# Reading the interface between a minibinder and an HRDC domain-containing protein

The target, an HRDC domain-containing protein from Candidatus Accumulibacter: MPDGLKADQGSARRIDYREVLNEADFAVFAELRSLRKTIADAEGVAQYAEFTNEQLANLVRGRVSTLDALGKIEGVGPARLERYAARFLAVLQPALAAG

The starting design, an 84-residue minibinder: SDAELIRTVENLIEKNKNNWLRLQIYVDDPIARFLMEQEAAGKKSADLKALKKAHKDFLDVDGDNKKAVAKAKKVLAALKKATS

The two are predicted to dock like this:
Amino acid sequence: MPDGLKADQGSARRIDYREVLNEADFAVFAELRSLRKTIADAEGVAQYAEFTNEQLANLVRGRVSTLDALGKIEGVGPARLERYAARFLAVLQPALAAG
Amino acid sequence: SDAELIRTVENLIEKNKNNWLRLQIYVDDPIARFLMEQEAAGKKSADLKALKKAHKDFLDVDGDNKKAVAKAKKVLAALKKATS
Repeated sequence: MPDGLKADQGSARRIDYREVLNEADFAVFAELRSLRKTIADAEGVAQYAEFTNEQLANLVRGRVSTLDALGKIEGVGPARLERYAARFLAVLQPALAAG
Repeated sequence: SDAELIRTVENLIEKNKNNWLRLQIYVDDPIARFLMEQEAAGKKSADLKALKKAHKDFLDVDGDNKKAVAKAKKVLAALKKATS
């Protein structure tokens, strides 16, 4: 019988970041989660208020290494760019260049 | 639904109880989404504040499967109160 391939367009377009990150990308993702935790603890805010896990995974999958590219990530506005971009790019740039 | 969310978290705890990092990542996502949704709706309550604290305590666990499971169960209990 037909599966939901054509009728389930939302599922076909939604990618579970937890299942598609290869070993190297997962390592970069873990580095970003560690940085996020450090910043969140220092600022007294919830980690998801900075970036969600999905947003962090999208930075890695999208090979985001510039401020402009970071600003195109869904849900990331000027305030977050000004506050966090430099620190996250400092991790992303060397990690993504090694791959 | 709230009942589906609770069941999802219960299943994620059972499925990932032997791997603290997977437990942390997999349980974090639905709780963070729920909290973000409540905050976007302007909701504030003692139960939501307690859930946020339990969530942070859970995310602070590092490298101890048994402790991570115990903290995840506290998140689940706080979630049940916040959705009841």

The binder's second helix lies across a largely helical site on the target, with its third helix at the edge. There the target offers aromatic rings (Tyr17, Phe26, Phe29, Tyr48), positive charges (Arg18, Arg33, Arg36, Lys37), polar groups (Gln47, Thr52, Asn53) and the acidic Asp41. However believable they seem, the structures and binding effects below are all computed, and none is measured.

Each step makes substitutions in the reference, the best design so far. Residues belong to the binder unless they are identified as the target's.

## The middle of the second helix

Hypothetically, would Asp29 to Tyr make this binder worse or better at binding the target? Far worse, by prediction. Asp29 hydrogen-bonds to the target's Tyr17 and Asn53, rests against that tyrosine and forms a salt bridge with target Arg18. The variant cannot be placed reliably, probably because a large neutral ring cannot stand in for a compact carboxylate in this polar network.

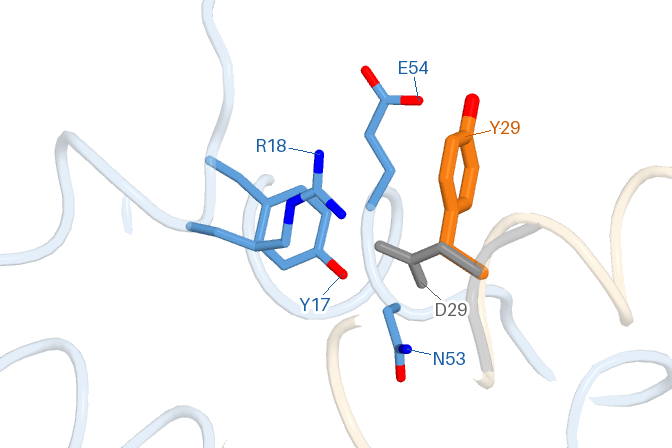
Asp29 to Tyr is overlaid on the reference pose near target Tyr17, Arg18 and Asn53, with the old side chain gray, the new one orange and target residues blue. In every panel, a dashed line is a polar contact in that particular model; the text follows the consensus of the predictions, so the two can differ.

Is Ile25 to Asp expected to make this a weaker binder? Yes, much weaker. Ile25 nestles against the target's Phe26, Arg18 and Arg33, whereas the variant finds no dependable position. Arginines might seem to welcome an acid, but this spot apparently uses their hydrocarbon stems and the phenylalanine ring, where burying a charge is costly.

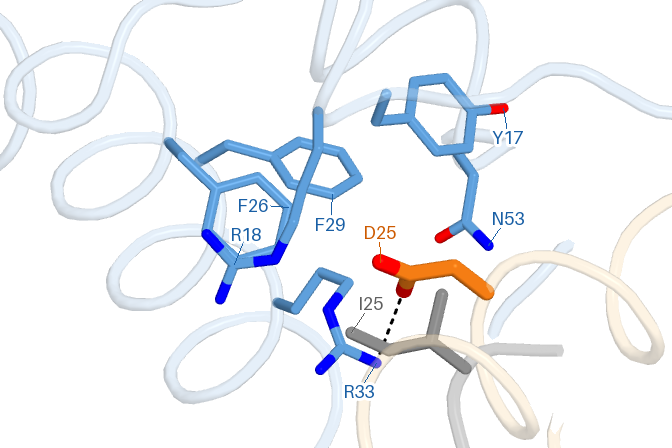
Ile25 to Asp is shown among target Arg18, Phe26, Phe29 and Arg33.

How does a variant combining Ile25 to Asp, Glu39 to Gln and Lys52 to Arg compare with the reference? It is predicted to bind far more weakly. In the reference, Glu39 lies against the target's Tyr48 and hydrogen-bonds to it, while Lys52 only grazes it. No trustworthy pose emerges. Asp25 alone does as much damage, so little can be learned about its companions.

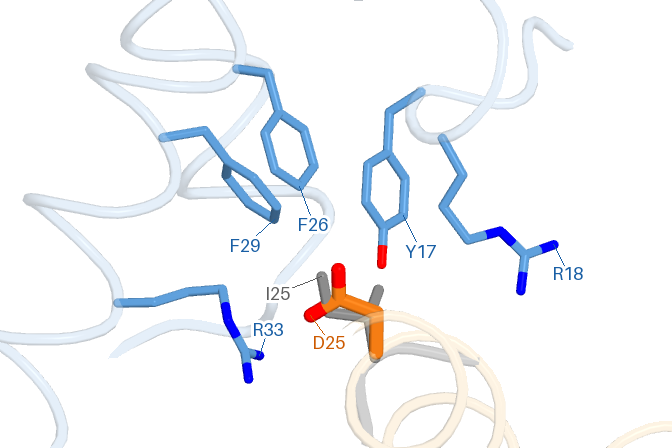
Ile25 to Asp is overlaid on the reference pose near target Arg18, Phe26 and Arg33.

Would you estimate that Asp28 to Glu with Pro30 to Glu improves, impairs or maintains binding? It likely improves it, according to the prediction. Glu28 keeps the aspartate's salt bridges to target Arg33 and Arg36 and its hydrogen bond to target Asn53. Position 30 has no lasting contact before or after. Arg22 now meets the target's Phe26 and the Ile25 backbone bonds to the target's Asn53, while Met36 leaves target Thr52 and Glu39 leaves target Tyr48.

Longer reach at 28 or a helix freed of proline could explain the gain, but the two cannot be separated. This variant becomes the reference.

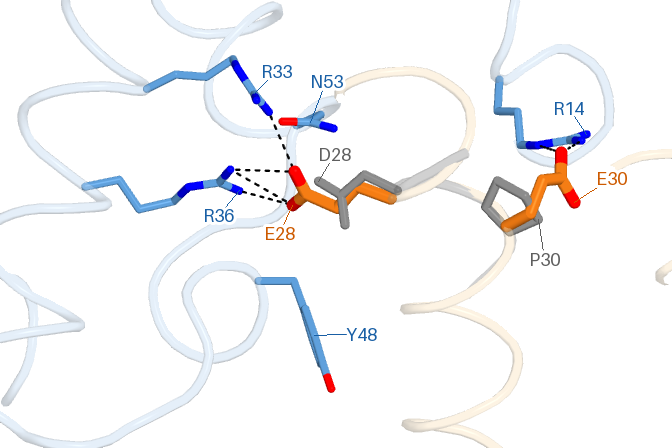
Asp28 to Glu and Pro30 to Glu are shown with target Arg14, Arg33, Arg36 and Asn53.

Would Glu30 to Tyr together with Met36 to Lys make binding worse or better? Worse, in the model. Tyr30 merely brushes the target's Gly4, Leu5 and Arg18, and Lys36 gives up methionine's contact with target Tyr48. New contacts from Ile25 to target Tyr17 and from Leu59 to target Tyr48 do not compensate. Losing nonpolar cover at 36 is a plausible cause, though either substitution could contribute.

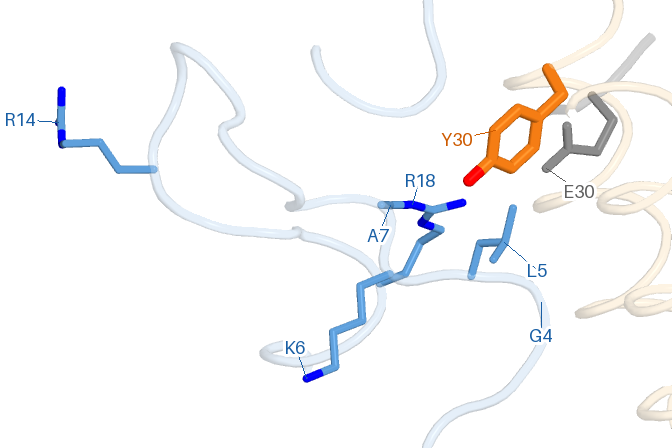
Glu30 to Tyr is shown beside target Gly4, Leu5, Arg14 and Arg18.

Might Ile25 to Val, Ala32 to Asn and Arg33 to Glu together weaken binding? Yes, the predicted loss is large. Valine reaches the target's Tyr17, Arg18, Phe29 and Arg33 but loses isoleucine's contact with target Phe26. Asn32 touches target Tyr48 as alanine does, and binder position 33 stays unengaged. Asp29 also stops resting against target Tyr17, and His55 against target Tyr48. A poorer fit around these rings may be responsible, but no single substitution can be blamed.

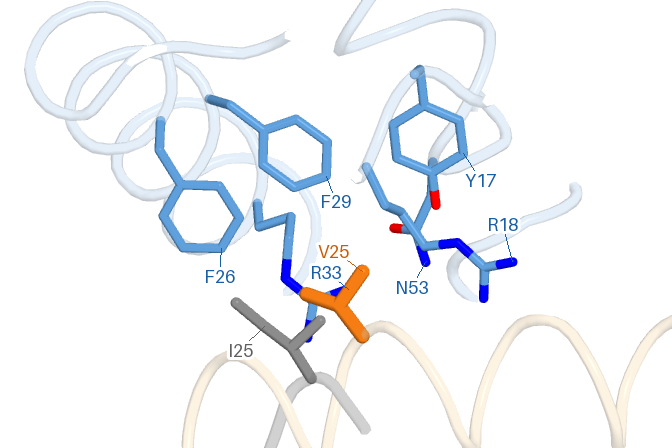
Ile25 to Val is shown among target Tyr17, Phe26, Phe29 and Arg33.

## Around the target's Arg36, Lys37 and Tyr48

How does Glu28 to Val with Asp60 to Glu bind compared with the reference? Far more weakly, by prediction, and without a credible pose. Valine cannot reproduce Glu28's bonds to target Arg33, Arg36 and Asn53. Asp60 pairs with target Lys37 but lies near target Asp41, so a longer acid might disturb the pairing or add repulsion. Either change could be at fault.

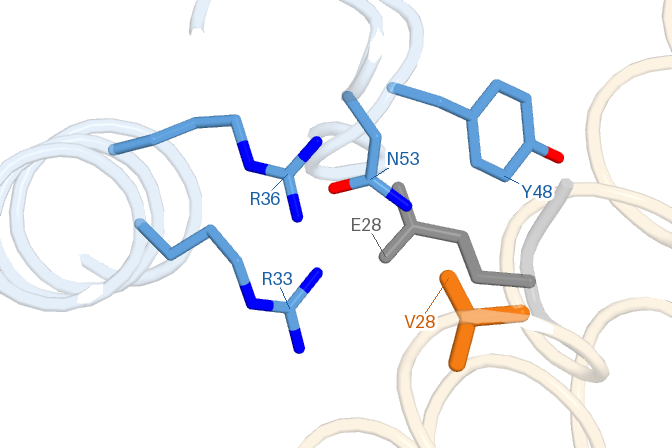
Glu28 to Val is overlaid on the reference pose near target Arg33, Arg36 and Asn53.

Does Ala40 to Lys improve, impair or maintain binding? It likely maintains it, as the computed result is about the same. Neither side chain makes a sustained contact with the target, so the added charge presumably sits in solvent. The reference keeps Ala40.

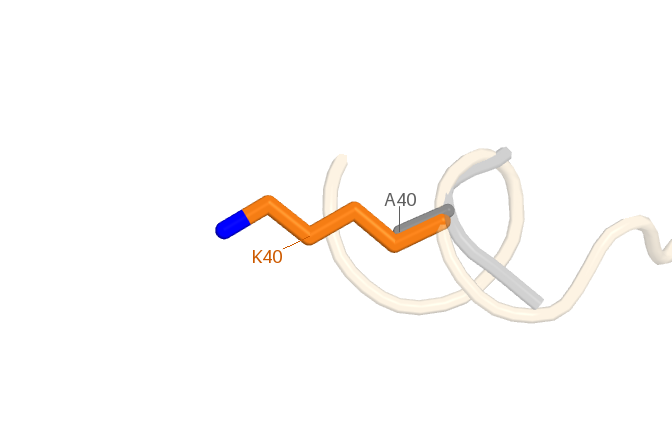
Ala40 to Lys is shown with no target residue close enough to draw.

Hypothetically, would Glu28 to His leave the binder worse or better at binding? Better, the model says. Histidine gives up the salt bridges to target Arg33 and Arg36 and the hydrogen bond to target Asn53, and leans against target Gln47 instead. Met36 regains target Thr52 and Glu39 regains target Tyr48, while Arg22 loses target Phe26 and His55 loses target Tyr48.

The contacts do not fully explain the gain, but they show that those salt bridges are dispensable here. His28 joins the reference.

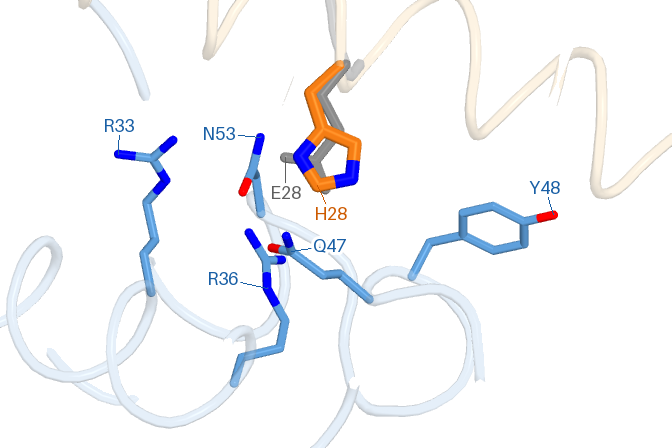
Glu28 to His is shown with target Arg33, Arg36, Gln47 and Asn53.

Can you tell whether Glu39 to Tyr makes a weaker binder? Yes, it is predicted to be much weaker. Glu39 rests against and hydrogen-bonds to the target's Tyr48, and with tyrosine the complex has no reliable arrangement. An earlier reference does well without those contacts, so the bulk of the new ring may matter more than their loss.

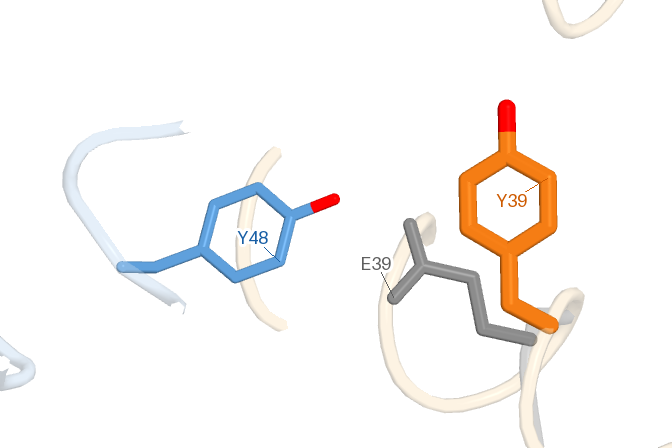
Glu39 to Tyr is overlaid on the reference pose beside target Tyr48.

How does the Leu59 to Glu variant compare with the reference? Its modelled binding is far weaker, and its placement is uncertain. Leu59 only skims the target's Lys37 and Gln47, so direct contacts hardly account for this. The leucine may support the binder's own helices, or a second acid beside Asp60 may be unwelcome.

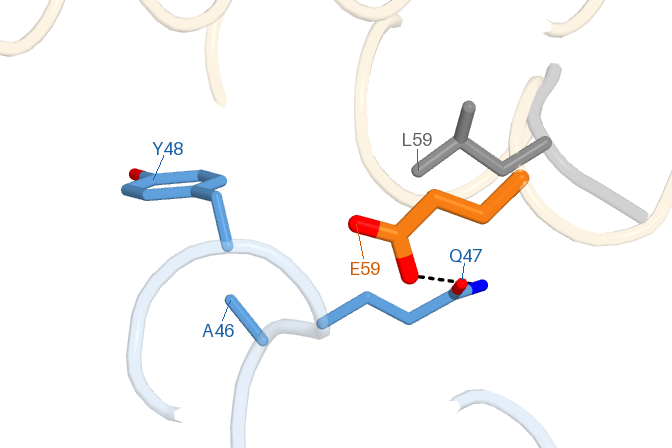
Leu59 to Glu is shown near target Ala46, Gln47 and Tyr48.

What is your estimate for Met36 to Tyr: improved, impaired or maintained binding? Severely impaired, by prediction. Met36 lies against the target's Tyr48 and Thr52, while the variant yields no convincing complex. Flexible, nonpolar methionine can probably mold to this surface in a way that neither a rigid ring nor the earlier charged lysine can.

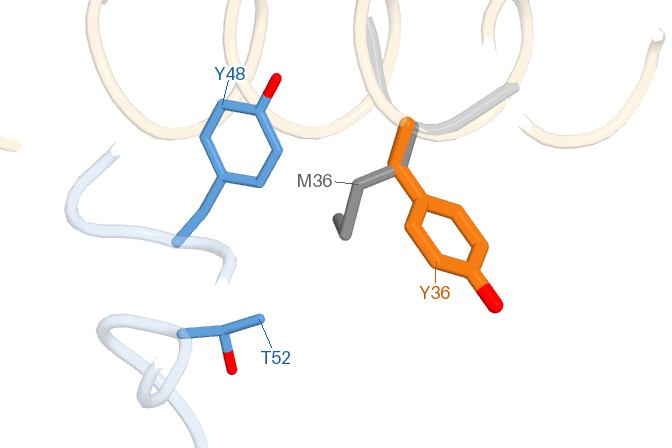
Met36 to Tyr is overlaid on the reference pose beside target Tyr48 and Thr52.

## Across the second and third helices

Would Leu21 to Ala, Leu35 to Val and Leu59 to Tyr together make binding worse or better? Far worse, as computed, with no secure pose. The reference has Leu21 against target Phe26, Leu35 against target Tyr48 and Leu59 at the fringe. Shrinking the first two probably removes nonpolar contact, and enlarging the third may crowd its neighbors, but their shares are unknown.

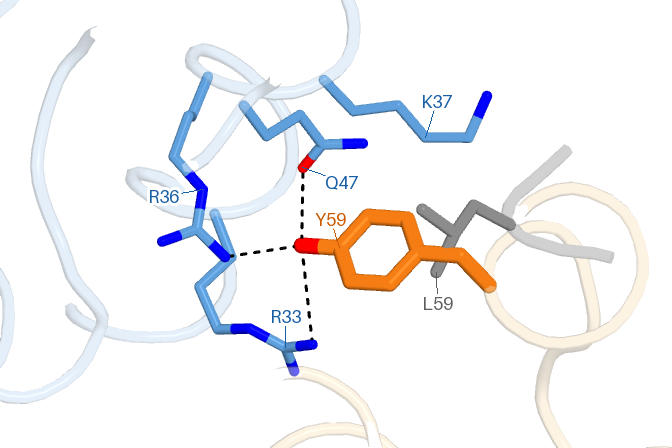
Leu59 to Tyr is shown near target Arg33, Arg36, Lys37 and Gln47.

Is the combination of Ile25 to Val, His28 to Glu and Leu59 to Glu a weaker binder? Yes, it is expected to be far weaker. Glu28 trades target Gln47 for salt bridges to target Arg33 and Arg36, and Glu59 hydrogen-bonds to that glutamine. However, Val25 misses target Arg18 and Phe26, Met36 and Glu39 lose their respective contacts with target Thr52 and Tyr48, and Lys56 nears the like-charged target Lys37. Glu59 is already harmful alone, so valine's part remains uncertain.

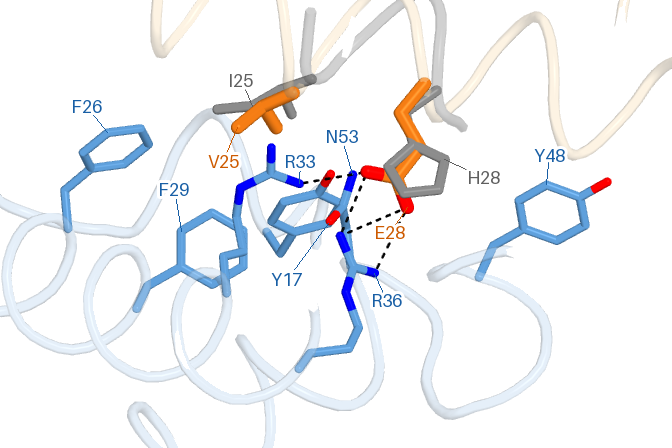
Ile25 to Val and His28 to Glu are shown with target Phe26, Phe29, Arg33 and Arg36.

How does a variant with Gln24 to Trp, Ile25 to Trp and Tyr26 to Glu bind relative to the reference? Much more weakly, the prediction says. Gln24 hydrogen-bonds to target Arg33, Ile25 fits among target Arg18, Phe26 and Arg33, and Tyr26 lies against target Arg18. The variant cannot be positioned with confidence. Two adjacent tryptophans may overfill the site, though the lost tyrosine could matter too.

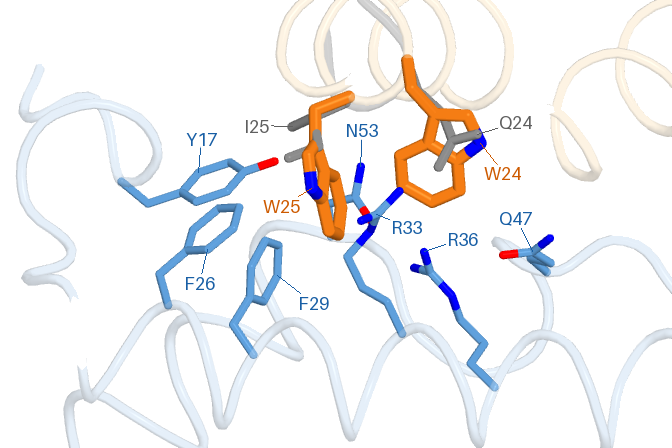
Gln24 to Trp and Ile25 to Trp are overlaid on the reference pose near target Phe26, Phe29 and Arg33.

Should Asp29 to Tyr with Asp60 to Glu improve, impair or maintain binding? It likely impairs it greatly, and the model settles on no dependable pose. Asp29's network with target Tyr17, Arg18 and Asn53 is at stake, as is Asp60's salt bridge to target Lys37. Tyr29 alone is enough to derail the starting design, so this says little about Glu60.

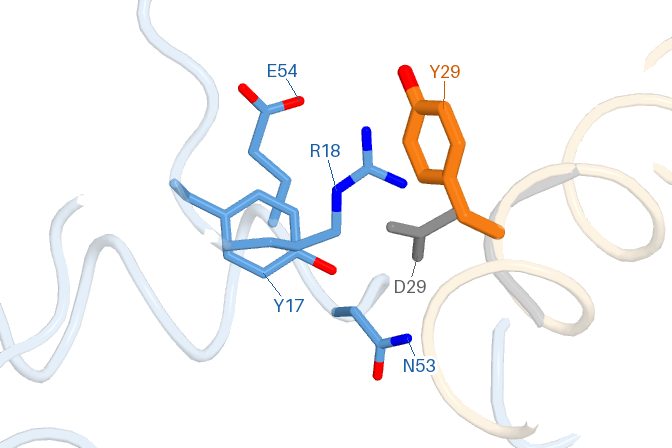
Asp29 to Tyr is overlaid on the reference pose near target Tyr17, Arg18 and Asn53.

Hypothetically, would Ala32 to Pro, Leu35 to Trp and Leu59 to Asn make binding worse or better? Far worse, by prediction, leaving the pose unresolved. Ala32 and Leu35 both sit against the target's Tyr48. Proline may distort the helix there, tryptophan may crowd the ring, and asparagine removes the peripheral leucine. Any of these could contribute.

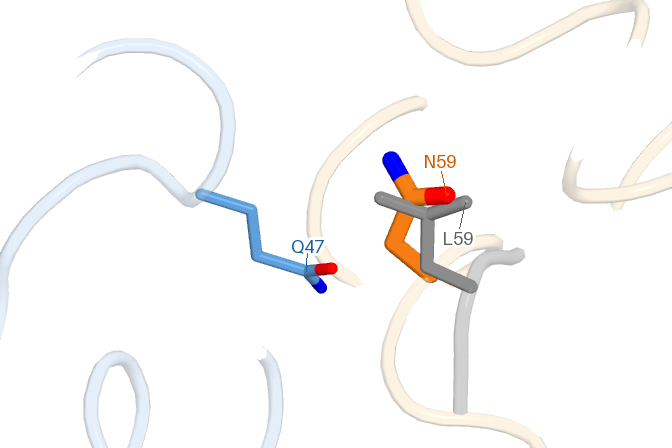
Leu59 to Asn is shown beside target Gln47.

## Facing the target's Tyr17 and Arg33

Might Arg22 to Tyr, His28 to Glu and Arg33 to Lys make this a weaker binder? Not weaker; it is predicted to be stronger, in fact. Arg22 has no stable partner in the reference, whereas Tyr22 lies against target Tyr17, Arg18 and Phe26. Glu28 leaves target Gln47 and restores the bonds to target Arg33, Arg36 and Asn53. Binder position 33 remains out of contact.

The pose shifts. The target's Arg18 releases Ile25, the Tyr26 ring and Asp29, and hydrogen-bonds to Asn16. Ile25 gains target Tyr17, and Tyr26 bonds to target Asp16. A new ring against the aromatic patch is an attractive explanation, but Tyr22 is never tested alone. All three substitutions enter the reference.

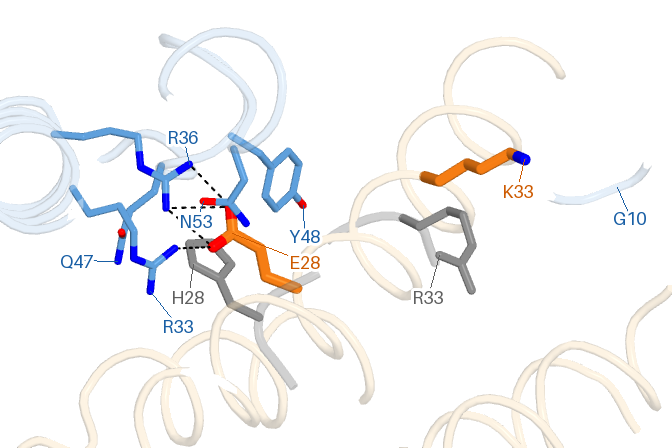
His28 to Glu and Arg33 to Lys are shown with target Arg33, Arg36, Gln47 and Asn53.

How does Ala3 to Lys with Glu28 to Asp compare with the reference? It is expected to bind about as well. Position 3, on the first helix, engages the target in neither form. The shorter Asp28 keeps target Arg36 and Asn53 but loses target Arg33. Small changes elsewhere seem to balance: Leu35 gains target Tyr48 and Met36 gains target Thr52, for example, while Tyr22 loses target Tyr17. Neither substitution is carried forward.

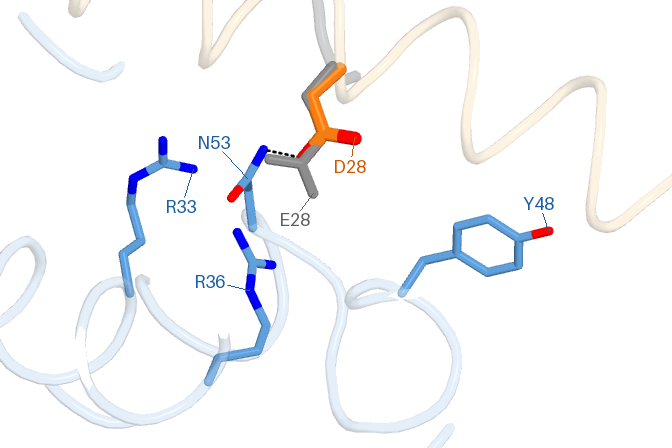
Glu28 to Asp is shown with target Arg33, Arg36 and Asn53.

## What the target wants

The best design overall: SDAELIRTVENLIEKNKNNWLYLQIYVEDEIAKFLMEQEAAGKKSADLKALKKAHKDFLDVDGDNKKAVAKAKKVLAALKKATS

It differs from the start by Arg22 to Tyr, Asp28 to Glu, Pro30 to Glu and Arg33 to Lys. Its predicted binding is far better than the starting design's, and its interface is modelled with confidence. In this complex, Glu30 also forms a salt bridge with the target's Arg14.

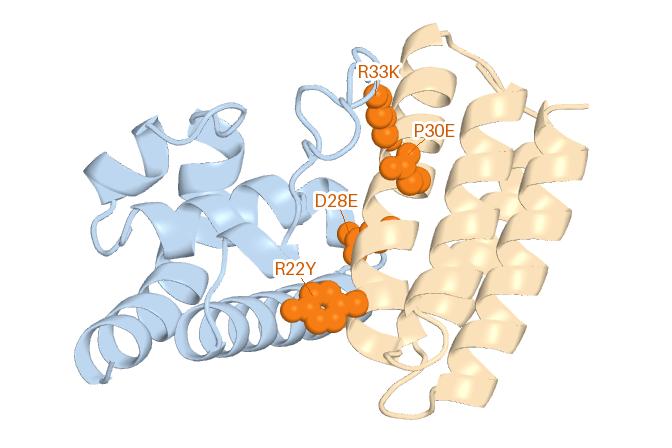
The whole final complex shows the target in pale blue and the binder in pale orange, with side chains that differ from the start as orange spheres.

The predictions favor a second helix that covers the target's aromatic patch with Leu21, Tyr22 and, centrally, a medium-sized hydrophobic Ile25. Beside these, they favor a small acid at 29 for the target's Tyr17 and Asn53, with Gln24 and Tyr26 supplying further hydrogen bonds. Position 28 is more flexible: glutamate or aspartate can pair with the target's arginines, and histidine also does well in the earlier pose. Around the target's Tyr48, the favored design keeps small Ala32, pliable Met36 and His55, with Leu59 at the edge and Asp60 facing the target's Lys37.

The clearest predicted hazards are an acid at 25 or 59 and tyrosine at 29, 36 or 39. Valine at 25 and proline or tryptophan in the binding helix also look unfavorable, though that evidence comes only from combined substitutions.